# A nanobody against the core-binding domain of a mycobacteriophage integrase

Target, the core-binding domain of a Mycobacterium phage integrase: ITVEEYTKKWIAERDLAGGTKDLYSTHARKRIYPVLGDTPVAEMTPALVRAWWAGMGKQYPTARRHAYNVLRAVMNTAV

Starting nanobody (VHH): QVQLVETGGGLVQPGGSLRLSCTASGYTFSNYRMNWVRQAPGKGLEWLSGIRASNGEAYYVDSVKGRFTISRDNAKNTLYLQMNSLQPDDTAVYFCARGPFIGGRFFFNYWGQGTQVTVSS

This is the structural model for those sequences.
């Protein structure tokens, strides 16, 4: 299963308000899937995550932080 | 055995066009992000373009936007690079590679042997 497939399932299955799910989906679509979405969950490493974080740059620090929080929450349930 | 084999290189005049192909075997091609990278004489590796597995979304370095088009045909296990408006600075060995390009770093686990493109009058 890829990061994109798993993250979509994770968001759909959370007991969260619909607006919160939409926001998480937007963060993932804009900042996670373009870079990491095709990566198998089993192949995720700290080095990949650090490179992904660094590659986003600092011009949108709130969006960067939110995207990281979504990825971290998702990956914690894959462990 | 994962294998990537590039074809379609050659000599063209400035302003000309070429289409490169990369035939993949030994894995489920449709599941992986693919990339084109080039190496000009005496230079380092330059990432040019990538294409997602899931939706075919394409990404480019600024210097080739509008001139180069990446595409894939999952039924044929083939990655393509259409190169238009070629200039002498495009002279390089062109490689296809599997994996993500993140934050300026190559996380590619398989590479082709490369195909030579020479742009000269």

The target site has an acidic part, made of E4, D38 and E43 around the loop from D38 to P40, and a largely nonpolar helical part that includes V35, A47, L48, A51 and W52. In the starting design, the binder's CDR1 and CDR2 gather around target D38, while CDR3 lies on the nonpolar surface. Numbering is sequential along each chain and follows no antibody scheme.

None of these binders has been made or assayed, so structures and outcomes alike are predictions. Each variant is compared with its parent, the best design up to that point.

## The CDR2 edge, CDR3 and CDR1

Binder Y59 in CDR2 rests against target P34. The variant with Y to L at position 59, set against the parent, is a weaker predicted binder. No reliable binding geometry emerges for it, though a flat ring plausibly suits proline better than a branched chain does.

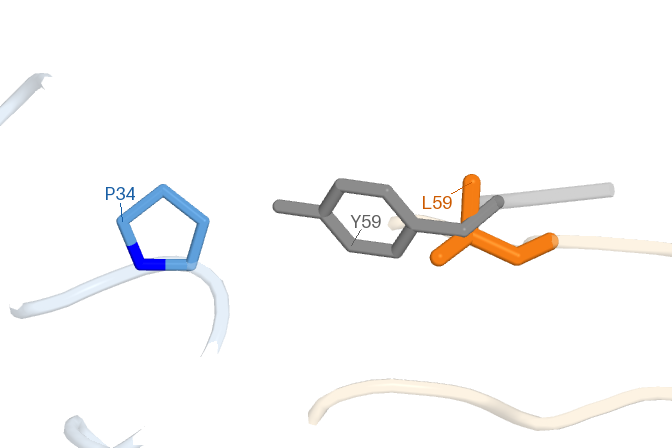
Y to L at position 59 beside target P34, with the old side chain gray, the new one orange and the target blue. Here and below, any dashes link polar atoms that lie close in one sampled model; a bond that most other predictions lack is treated as absent in the text.

P to Y at position 100 replaces a CDR3 proline that only grazes target V35, T39 and L48. The predicted call is no difference. The tyrosine settles against target T39 while binder S54 loses its hydrogen bond to target E4, so gain and loss may cancel. Proline stays.

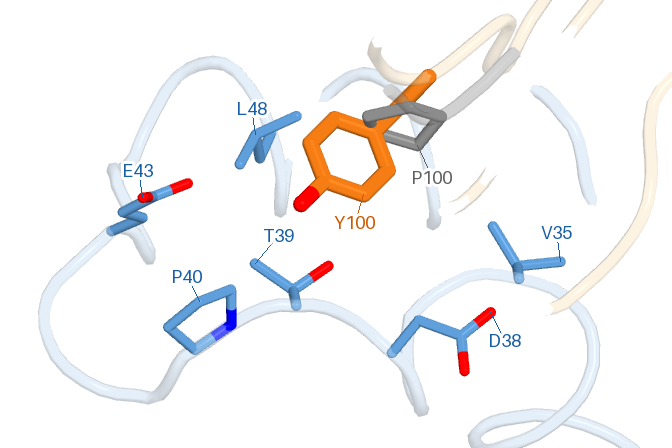
P to Y at position 100, with target V35, T39 and L48.

F to L at position 107 removes a CDR3 ring that covers target A47, L48 and A51. The mutation compromises predicted affinity. The variant cannot be placed with confidence, but leucine may be too small to cover the shallow surface that two alanines present.

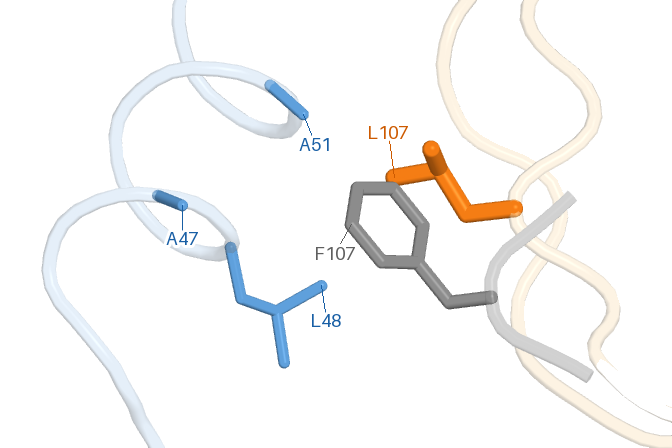
F to L at position 107, with target A47, L48 and A51.

Binder R33 in CDR1 lies against target D38, forms a salt bridge with it and hydrogen-bonds to the backbone of target P34. Swap R to I at position 33 and the design is expected to bind just like the parent. Isoleucine hardly reaches D38, and the binder loses the S54 hydrogen bonds and the contact of I102 with target W52. New contacts from binder I102 to target L48 and binder N109 to target E43 may compensate. Arginine stays.

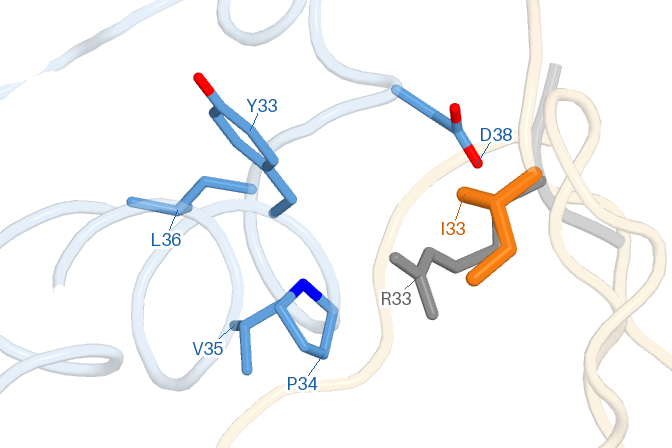
R to I at position 33, with target P34 and D38.

G to N at position 103 adds a side chain where CDR3 only skims target A51 and G55. Set against the parent, this variant is a stronger predicted binder. The asparagine lies against G55, and binder I102 gains contact with target L48. A glycine leaves open space on a helix, which the new side chain probably uses. The mutation is carried forward.

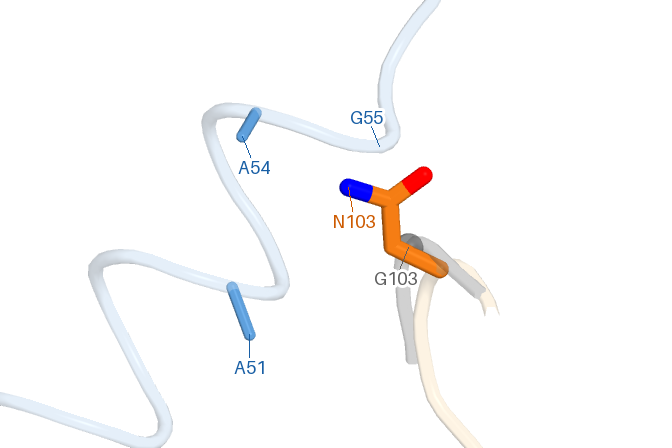
G to N at position 103, with target A51, A54 and G55.

## The acidic residues and the patch around target L48

R to L at position 52 replaces a CDR2 arginine that forms salt bridges with target E4 and D38, hydrogen-bonds to the backbone of target Y33 and lies along Y33, P34 and D38. The predicted call is far worse. No dependable pose results, and the likely cause is that leucine supplies neither the charge nor the hydrogen bond donors.

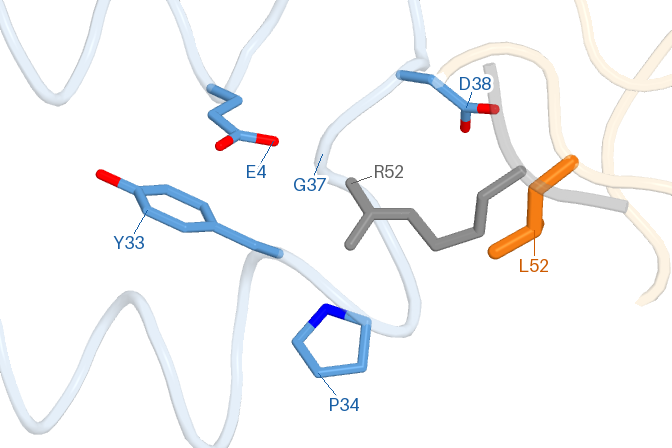
R to L at position 52, with target E4, Y33, P34 and D38.

N to S at position 109 shortens a CDR3 residue in marginal contact with target E43. The mutation leaves predicted affinity about where it was. Serine's contact is just as marginal, which may be why, although binder S54 loses its backbone hydrogen bond to target D38. The parent is kept.

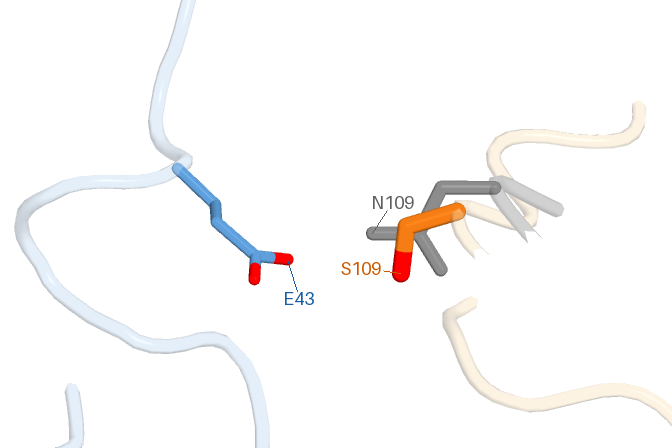
N to S at position 109, with target E43.

Binder I102 sits on target V35, L48 and A51. Swap I to V at position 102 and the design ends up a stronger binder in the prediction. Valine keeps those partners and adds target W52, while binder P100 comes to rest on L48. Losing one carbon may let the loop seat more closely. This variant becomes the parent.

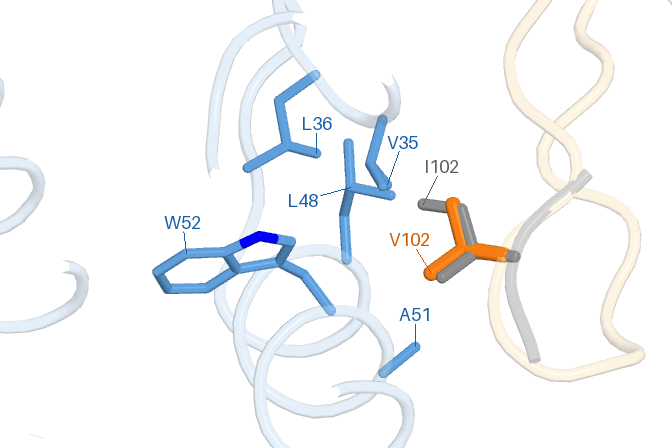
I to V at position 102, with target V35, L48, A51 and W52.

R to L at position 52 recurs on this parent, where the arginine still bridges target E4 and D38. The variant is a far weaker predicted binder than its parent. Leucine only brushes D38, and a new hydrogen bond from binder R33 to the backbone of target V35 apparently cannot replace the lost polar network.

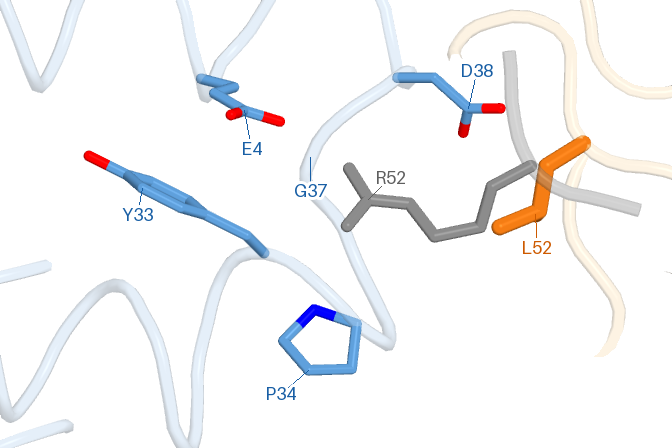
R to L at position 52, with target E4, Y33, G37 and D38.

## CDR1 at the target loop and CDR3 on the helix

Y to W at position 32 enlarges a CDR1 ring that leans on target P40. The computed call is worse. Tryptophan touches both P40 and target E43, but E43 loses a salt bridge with binder R98 and a hydrogen bond with binder N109. A bulky ring is probably a poor exchange for the carboxylate's polar partners.

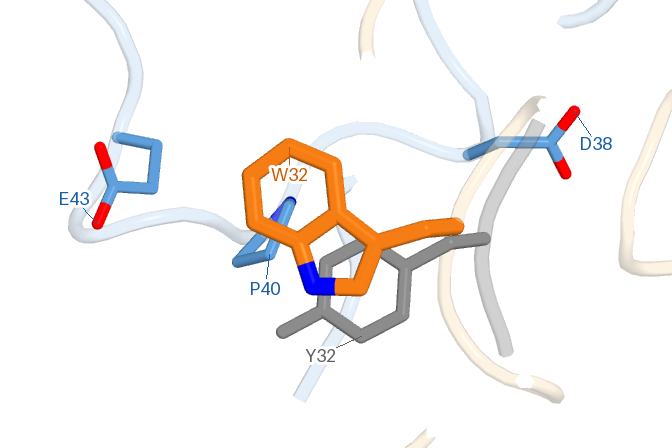
Y to W at position 32, with target D38, P40 and E43.

F to I at position 107 puts a branched chain in place of the ring over target A47, L48 and A51. The mutation severely compromises modelled affinity. Isoleucine misses A47, binder V102 leaves L48, and the salt bridges from binder R33 and R98 disappear, despite new contacts for binder Y32 and Y59. The ring may therefore help position the wider interface.

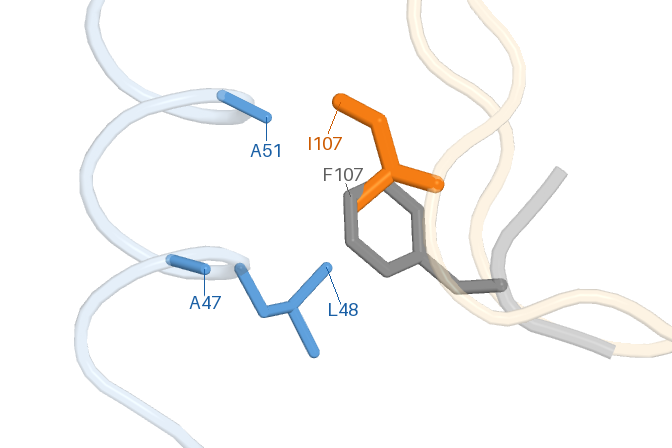
F to I at position 107, with target A47, L48 and A51.

Binder R33 still pairs with target D38 and the backbone of target P34. Swap R to F at position 33 and predicted binding ends up much like the parent's. Phenylalanine scarcely meets D38, but binder Y32 gains a hydrogen bond to target E43, which may offset the loss. The mutation is not adopted.

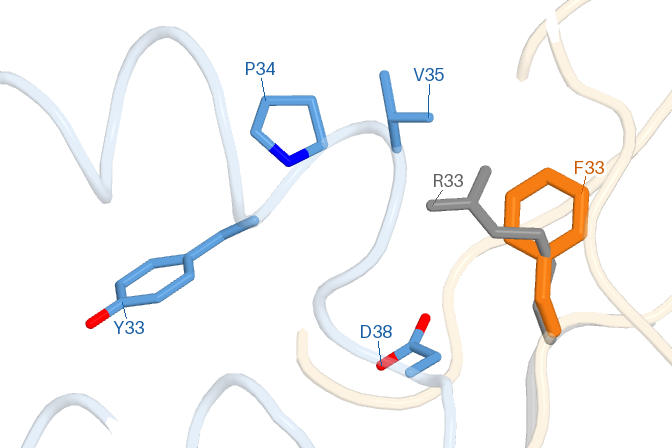
R to F at position 33, with target P34 and D38.

N to T at position 103 alters the residue lying against target G55. Compared with the parent, the variant is expected to bind more weakly. Threonine keeps that contact and adds a hydrogen bond to the backbone of target A51, so the contacts do not explain the decline.

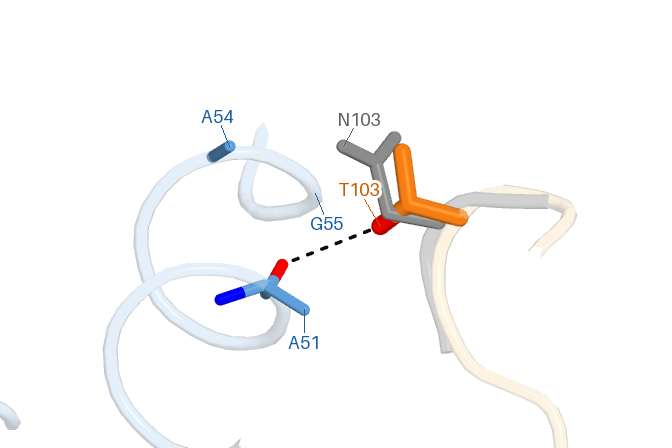
N to T at position 103, with target A51, A54 and G55.

F to E at position 107 exchanges the ring on target A47, L48 and A51 for a carboxylate. The predicted call is far worse. There is no trustworthy pose to inspect, but burying a charge against nonpolar side chains is likely to be costly.

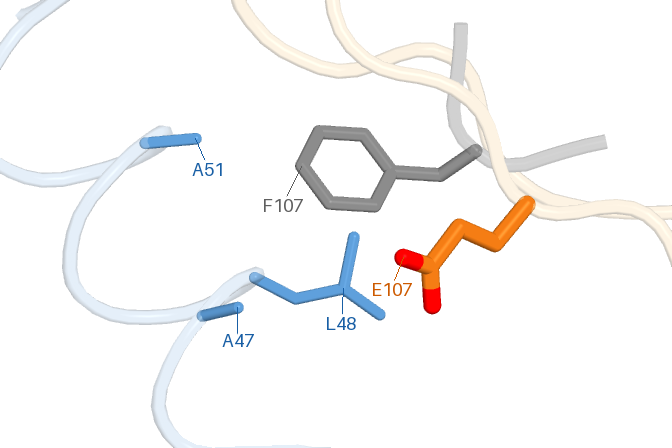
F to E at position 107, with target A47, L48 and A51.

V to W at position 102 enlarges the side chain among target V35, L48, A51 and W52. The mutation sharply reduces predicted affinity. The variant's placement is uncertain, but a lack of room would fit both this result and valine's advantage over isoleucine.

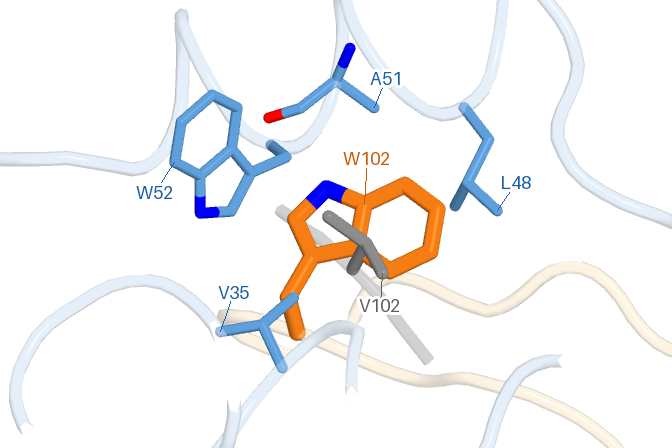
V to W at position 102, laid onto the parent's pose, with target V35, L48, A51 and W52.

## CDR1 and CDR2 around target D38 and E43

Swap R to W at position 33, replacing the arginine that engages target D38 and P34, and the design ends up a far weaker predicted binder. No well-defined complex emerges. Since isoleucine and phenylalanine are tolerated, the indole's bulk is a likelier cause than the lost charge.

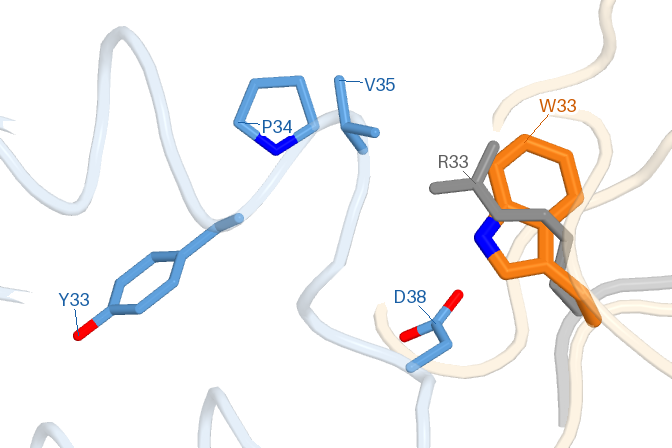
R to W at position 33, with target Y33, P34, V35 and D38.

Y to R at position 32 replaces the ring on target P40 with a long, positively charged side chain. Set against the parent, the variant is a stronger predicted binder. Arginine keeps the P40 contact and adds a salt bridge with target E43, the probable source of the gain. It is carried forward.

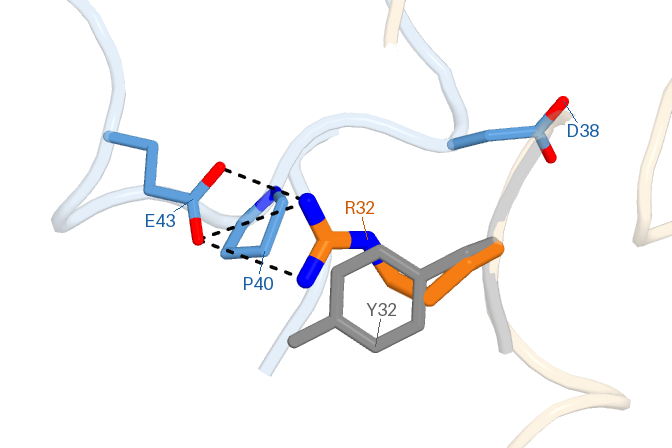
Y to R at position 32, with target D38, P40 and E43.

R to Y at position 52 puts a phenol where arginine engages target E4, D38 and the Y33 backbone. The computed call is far worse. Tyrosine hydrogen-bonds to the backbone of target P34, binder R33 shifts its hydrogen bond from there to target V35, and binder A53 lets go of D38. As with leucine, a neutral residue seems unable to stand in for the salt bridges.

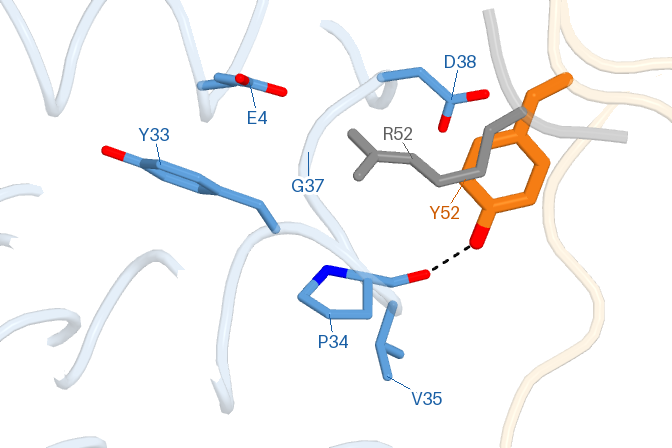
R to Y at position 52, with target E4, Y33, P34 and D38.

S to Q at position 54 lengthens a CDR2 residue that hydrogen-bonds to target E4 and, through its backbone, to target D38. The mutation spares predicted affinity without improving it. Glutamine makes no lasting contact, which suggests that those bonds contribute little. Serine stays.

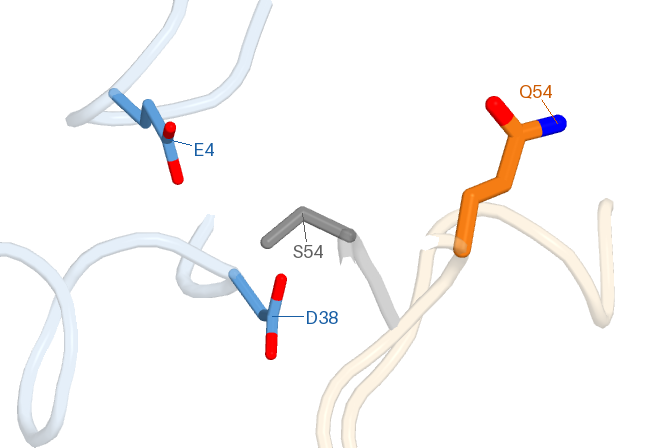
S to Q at position 54, with target E4 and D38.

## The whole interface

The best design combines G to N at position 103, I to V at position 102 and Y to R at position 32. It is predicted to bind far better than the starting nanobody, with moderate confidence in the modelled interface.

Final sequence: QVQLVETGGGLVQPGGSLRLSCTASGYTFSNRRMNWVRQAPGKGLEWLSGIRASNGEAYYVDSVKGRFTISRDNAKNTLYLQMNSLQPDDTAVYFCARGPFVNGRFFFNYWGQGTQVTVSS

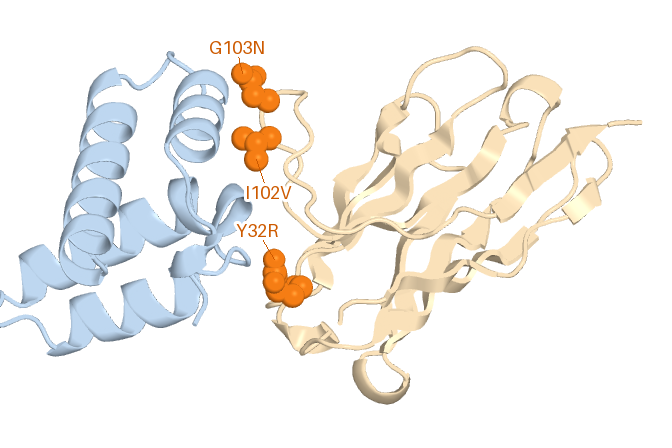
The final complex, with the target pale blue, the binder pale orange and the side chains that differ from the start as orange spheres.

On the acidic side, the predictions favor arginine at binder position 52, spanning target E4 and D38, and at position 32, reaching target E43. On the helical side, they favor phenylalanine at binder position 107 over target A47, L48 and A51, a compact valine at 102, and asparagine at 103 against target A54 and G55. Tyrosine is preferred to leucine at binder position 59.

Binder positions 54, 100 and 109 each tolerate the one substitution tried, and position 33 accepts isoleucine or phenylalanine, so a modelled polar contact is not always a necessary one. The predictions disfavor tryptophan at binder positions 32, 33 and 102, neutral replacements at 52, threonine at 103, and aliphatic or acidic side chains at 107.